Side-chain swaps in a minibinder against the ribonuclease P protein

The starting design is a mostly helical, 87-residue minibinder that lies across helices and strands of its target, the protein component of ribonuclease P from Chlorobiaceae. All structures and binding effects described here are computed, not measured.

Target sequence: MYPGMLSEKRTNALPRGEIARGKSAVSRLFSQGGRLKGGFLLLIYSASRPVEQAPRIPVRVLFTVGKKLVPRAVDRNRIKRLMREAYRLEKNILTRALAFDAGKGDHQVMLAFLYRARADAIPSLERFRAEIRHMLKNLLSNRLPQTREGDRIE

Starting design: MKSKEEKENEKLFEYFKENKEETIKFAQKMVKAVSGLSPEKSREIAEEFIEELLSSPDNFSKFLNNSDEPLAQLLKFAPSLDLEVFD

Predicted starting complex, target first:
């Protein structure tokens, strides 16, 4: 069943029939990654090589909020909207750098932003933007392969 | 006597077994986000993965102890996230 077939075609980076069973299929999708800790966000990322080396969707993003620290659904939905909007406003830092990289779509990047603070003081949009901007710059400089020479995490 | 890590993995294993449907839904969202597949296809992949992962405590522990595996890291945090995420 393929509702939204155009959407799936837009995001279908996997060769037909190449999805292995179970754990192997998932491991291939989530190869090579790490995490970056911020003040109130945690970023878990993966950079994987597309099969056939054809670019598909260079970056995909998830936004998550913990039920334990943020027990009310209305607050979790508000935080997810703030994360999504902040990422939308800052994402060009990453997407422009990936588009500029030597014409090679060698990597497909997954980002998962996790909100790790309590609901009693939800940060402003500008604070979400600042933290995400910092994380994206760090990712480019220090974590993704061959995006910048010589930079080190200090 | 079991190590602290082994005890934590056992607790997490039982948590996911008790909350299997929620765990499958979490994995489905991750698979869909990375692959762009339909909800139904993403569910098939996620369900097979979770069932395989939970069929053996040893396989579960080996997967979660791989600190370089992004989904393993997400699953380690999942109980504190209560598995409610959006795409």
């Amino acid at each position: 069943m393929y509702p939204g077939m155009l959407s799936e075609k837009r995001t279908n980076a996997l060769p037909r029939g190449e999805i292995a069973r179970g754990k192997s299929a998932v491991s291939r999708l989530f190869s090579q990654g790490g995490r970056l800790k911020g003040g109130f966000l945690l970023l878990i990322y993966s950079a994987s090589r597309p099969v056939e080396q054809a670019p598909r969707i260079p970056v995909r993003v998830l936004f998550t909020v913990g039920k334990k620290l943020v027990p009310r659904a209305v607050d979790r939905n508000r935080i997810k909207r703030l994360m999504r909007e902040a990422y939308r406003l800052e994402k060009n830092i990453l997407t422009r750098a990936l588009a500029f990289d030597a014409g090679k779509g060698d990597h497909q990047v997954m980002l998962a932003f996790l909100y790790r603070a309590r609901a009693d003081a939800i940060p402003s949009l500008e604070r979400f933007r600042a933290e995400i901007r910092h994380m994206l710059k760090n990712l480019l400089s220090n974590r993704l392969p061959q995006t910048r020479e010589g930079d080190r995490i200090e | 006597m079991k190590s602290k890590e082994e005890k934590e993995n056992e607790k997490l294993f039982e948590y996911f077994k008790e909350n299997k449907e929620e765990t499958i839904k979490f994995a489905q969202k991750m698979v869909k986000a990375v692959s762009g597949l339909s909800p139904e296809k993403s569910r098939e992949i996620a369900e097979e993965f979770i069932e395989e992962l939970l069929s053996s405590p040893d396989n579960f522990s080996k997967f979660l102890n791989n600190s370089d595996e992004p989904l393993a890291q997400l699953l380690k945090f999942a109980p504190s996230l209560d598995l409610e995420v959006f795409d």

Much of the interface is nonpolar. On binder helix 2, M30 touches target L62, and V34 meets target L29, F30 and M110. Helix 3 lays F49 against target G22, K23 and V26. Helix 5 sets L71 against target V26 and F30, and L74 against target I44 and A112. Near the binder's C terminus, F86 reaches target F63 and R84. Each mutant is made from, and compared with, the working design, meaning the best design so far.

The mutant E84L scores about level with the start and is not kept. In the binder's strand, E84 has no steady partner, whereas leucine touches target F63 and K80 and forms a backbone hydrogen bond with F63. These added contacts bring no clear predicted gain.

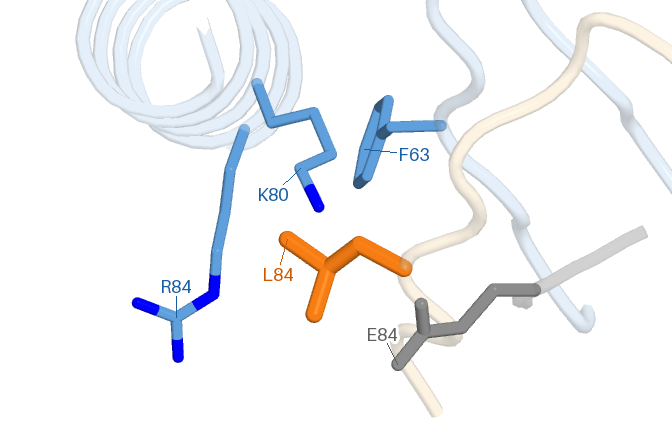
E84L near target F63, K80 and R84, with the old binder overlaid on the new pose, the old side chain gray, the new one orange and target residues blue. Only one of the repeated predictions is pictured each time, with dashes for its possible hydrogen bonds; the text goes by what most predictions agree on, which may be fewer bonds.

D87Y is predicted to be neutral, so the start remains the working design. The binder's terminal aspartate only grazes target V61, while tyrosine rests against target R60. A contact at the very end of a chain may be too mobile to contribute much.

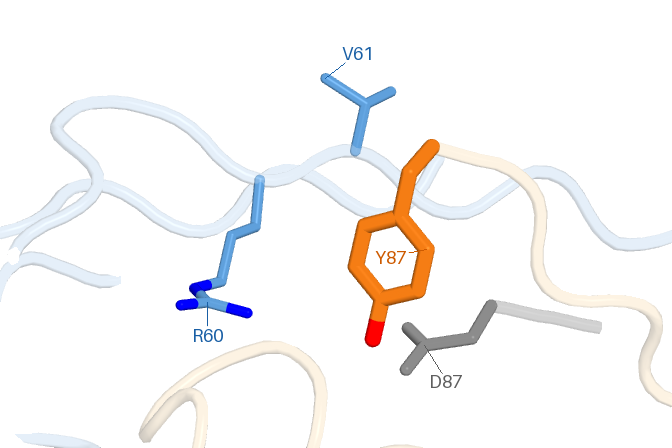
D87Y with target R60 and V61, the old binder overlaid on the new pose.

With E52K, predicted binding is essentially unchanged, and glutamate stays. Binder E52 lies against target K23 and hydrogen-bonds to its backbone. Lysine makes no lasting contact, and binder F49 also loses touch with target G22 and K23. The glutamate's interactions therefore seem dispensable here.

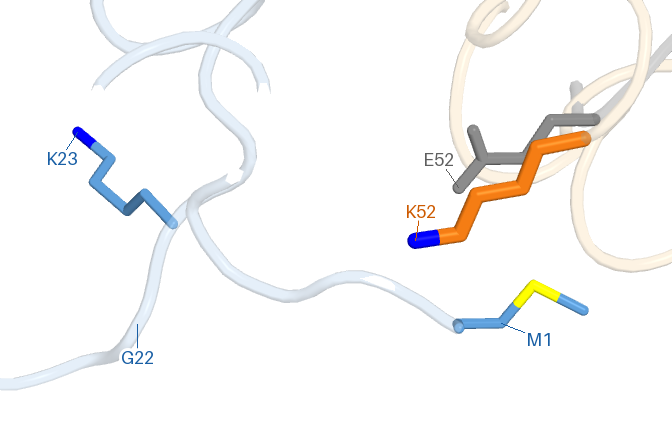
E52K with target M1, G22 and K23.

The double mutant F77A/F86L scores about the same as the working design and is set aside. Alanine gives up the contact of binder F77 with target L114. Leucine keeps the contacts of binder F86 with target F63 and R84 and adds a backbone hydrogen bond to target V61. Elsewhere, binder A33 and P70 lose their links to target R60 and F30, respectively. Both swaps could be harmless, or their effects could cancel.

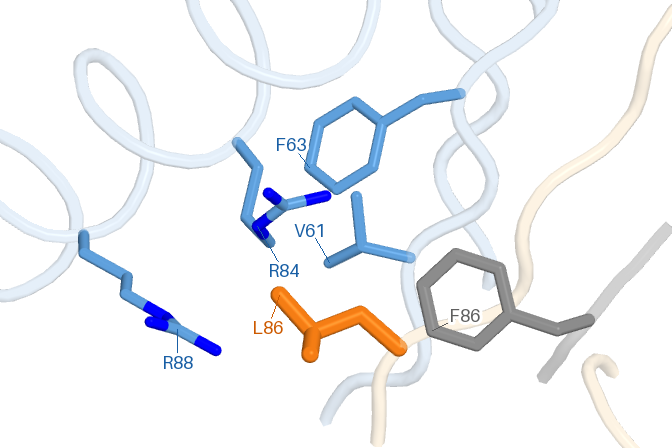
F86L with target V61, F63, R84 and R88, the old binder overlaid on the new pose.

V34A is expected to enhance affinity and becomes the working design. Valine touches target L29, F30 and M110, and its backbone hydrogen-bonds to target Q108. In this model alanine retains only F30, so the contacts do not explain the gain. Perhaps a smaller nonpolar side chain lets helix 2 settle more comfortably.

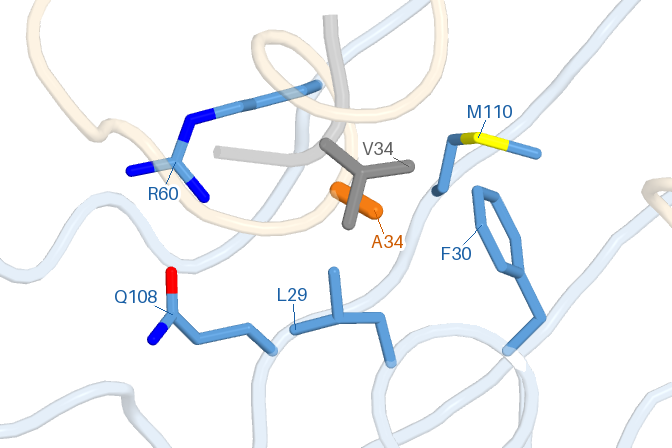
V34A among target L29, F30, R60, Q108 and M110.

The predicted effect of G36Y is negative, and glycine is retained. This binder loop residue only brushes target A54, P55 and R60. Tyrosine contacts target Q108 and hydrogen-bonds to the backbone of target R56. Nearby, the backbone of binder K32 gains a hydrogen bond to target R60, but binder L37 leaves target V51. The loop may need a shape that glycine adopts more easily.

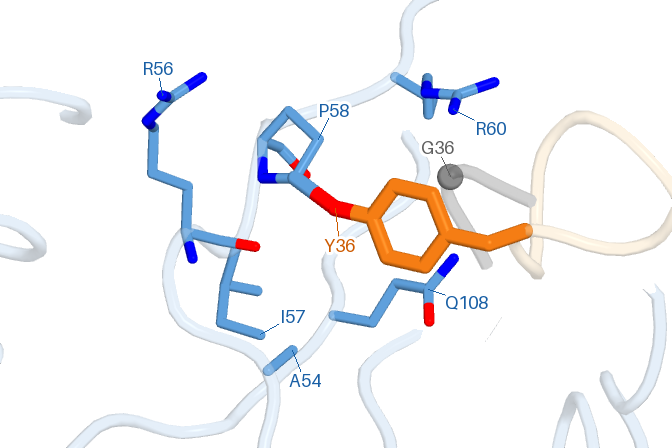
G36Y with target A54, R56, R60 and Q108.

F49Q scores below the working design and is dropped. Phenylalanine covers target G22, K23 and V26, but the mutant cannot be placed reliably on the target, so its contacts are unknown. A flexible, polar amide is probably a poor substitute for a broad ring on this helical surface.

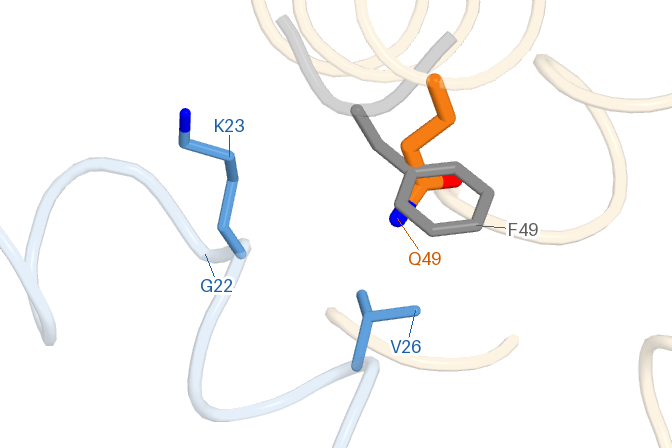
F49Q with target G22, K23 and V26.

F86D is predicted to be beneficial and is carried forward alongside V34A. In the working design, F86 touches target V61, F63, R84 and Y87. Aspartate keeps V61, F63 and a backbone hydrogen bond to V61 but releases R84 and Y87, while binder L71 loses target V26. The ring appears unnecessary, and a negative charge may suit the surroundings of target R84, although this model shows no salt bridge from D86.

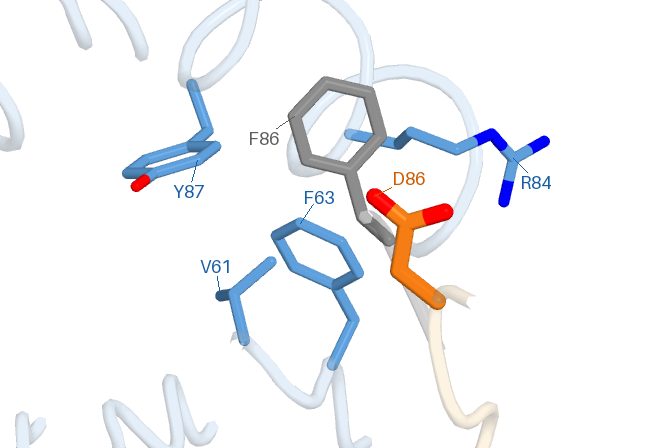
F86D beside target V61, F63, R84 and Y87.

L74Q is expected to reduce affinity sharply, so leucine stays. It sits on I44 and A112 in the target's sheet, whereas glutamine reaches only I44, and binder A33 loses target M110 as well. The likely cost is burying a polar amide in a nonpolar patch that cannot replace its hydrogen bonds to water.

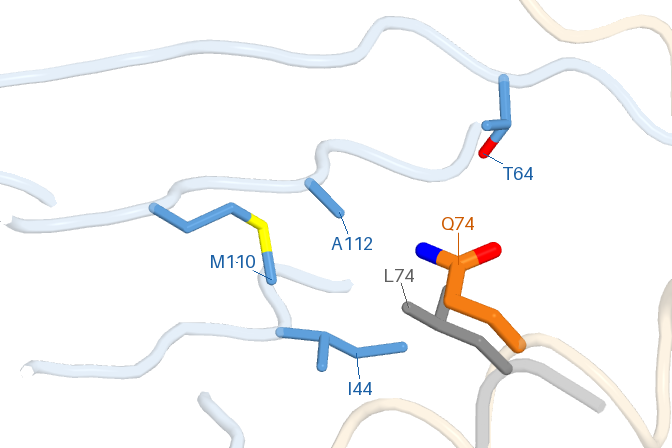
L74Q with target I44, T64, M110 and A112.

S35N scores far below the working design and is also discarded. Both side chains touch target L29, but the mutant lacks the hydrogen bond from this position's backbone to target Q108, and binder A33 parts from target M110. Asparagine may be too large for the space, displacing this end of helix 2.

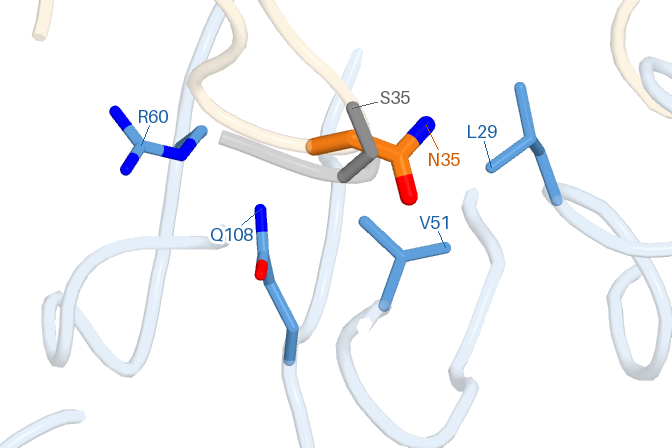
S35N with target L29, V51, R60 and Q108.

For A34S the predicted effect is negative, and alanine remains. In the current working design, A34 touches target L29, F30 and M110, and its backbone hydrogen-bonds to target S48. Serine retains F30 and trades the rest for a hydrogen bond to the backbone of target L29, while binder A33 again loses target M110. Since alanine outranks both valine and serine, the site seems to favor a side chain that is both small and nonpolar.

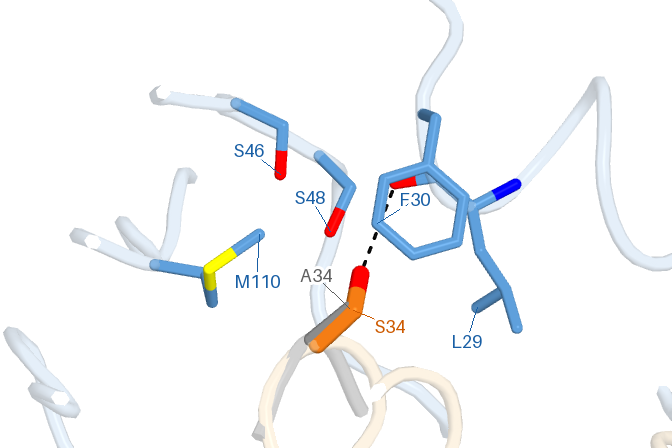
A34S among target L29, F30, S46, S48 and M110.

A33F is predicted to be deleterious and is not adopted. Alanine meets target L62 and M110, and phenylalanine extends that reach to target R60 and V61. Binder L71 regains target V26, but binder L74 loses target A112 and binder L83 loses target T64. The ring may act as a wedge, adding local contact while lifting other parts of the binder off the sheet.

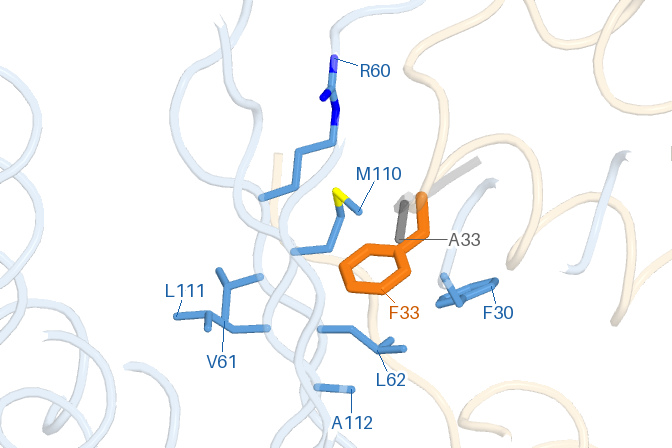
A33F with target R60, V61, L62, M110 and A112.

S80D scores far above the working design and joins V34A and F86D. Serine, on binder helix 5, makes only a backbone hydrogen bond with target K67. Aspartate preserves it, nestles against the target loop of G66, K67 and K68, and hydrogen-bonds to the backbone of both lysines. A carboxylate accepts bonds well from backbone NH groups and complements nearby positive charge, which plausibly explains the large gain. Elsewhere, binder L71 and F77 pick up target V26 and I44, respectively, while binder V85 loses target L62 and binder D86 loses its backbone bond to target V61.

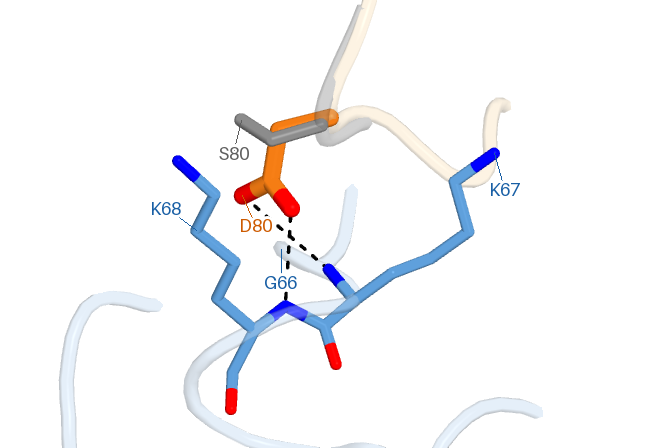
S80D beside target G66, K67 and K68.

F49M/L74G has a strongly negative predicted effect, and neither swap is kept. Binder F49 had covered target G22, K23 and V26, and binder L74 had covered target I44 and A112. No trustworthy placement emerges for the mutant. Methionine lacks the flat ring, and glycine removes a side chain and tends to destabilize helices. Their shares of the loss cannot be separated, though the earlier glutamine swaps suggest that both positions are sensitive.

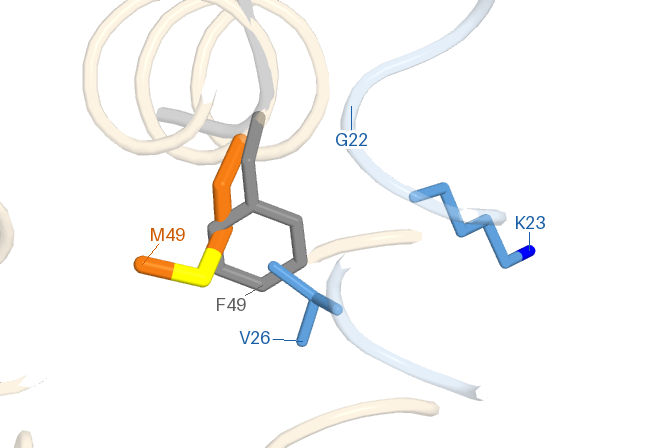
F49M with target G22, K23 and V26, the mutant overlaid on the earlier design's pose.

The predicted effect of M30I/K32Y is positive, and both swaps enter the working design. Isoleucine keeps methionine's contact with target L62 and adds target F30. Where lysine hardly reaches target R60, tyrosine lies against it and hydrogen-bonds to it through the backbone. Binder E69 and P70 gain target F30 and I44, respectively, and binder E84 forms a salt bridge with target K80. Binder S35, L37 and P70 lose their respective links to target Q108, Q53 and Y45. Fuller nonpolar packing or the ring against arginine could account for the gain, but neither swap is tested alone.

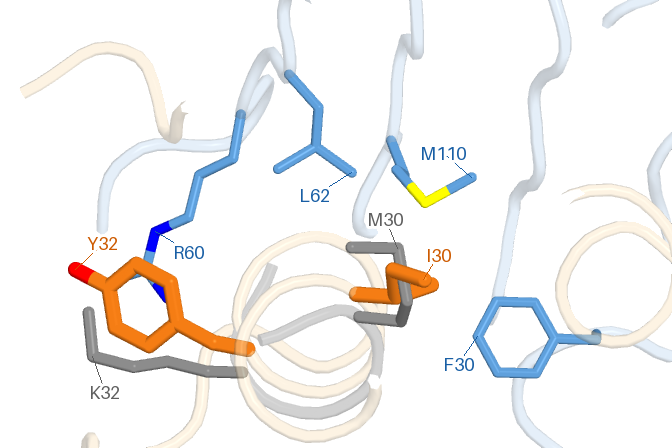
M30I/K32Y with target F30, R60, L62 and M110.

The best design overall carries M30I/K32Y/V34A/S80D/F86D. It scores far above the start, and its interface is predicted with confidence.

Final design: MKSKEEKENEKLFEYFKENKEETIKFAQKIVYAASGLSPEKSREIAEEFIEELLSSPDNFSKFLNNSDEPLAQLLKFAPDLDLEVDD

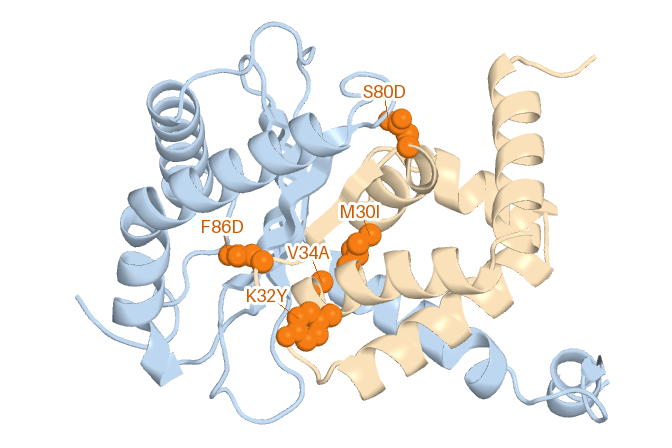
The final complex, with the target pale blue, the binder pale orange and side chains that differ from the start as orange spheres.

Against this target, the predictions favor a closely fitted nonpolar center. Binder F49 supplies a ring against target G22, K23 and V26, and binder L74 a hydrophobic side chain against target I44 and A112. Binder I30, P70 and L71 gather around target F30, with I30 favored as a pair with Y32, which lies on target R60. Where helix 2 approaches target L29, F30 and M110, small residues do best: alanine at binder positions 33 and 34, and serine at 35.

Along the target's basic edge, the predictions favor acidic side chains, above all binder D80 at the loop bearing target K67 and K68, and also binder D86. In the final model, binder D82, E84 and D86 pair their backbones with target V65, F63 and V61, and form salt bridges among target R76, K80 and R84. The changes to avoid are polar replacements for binder A34, F49 and L74, and extra bulk at binder positions 33 to 36. Added contacts alone, as with E84L and D87Y, do not ensure better predicted binding.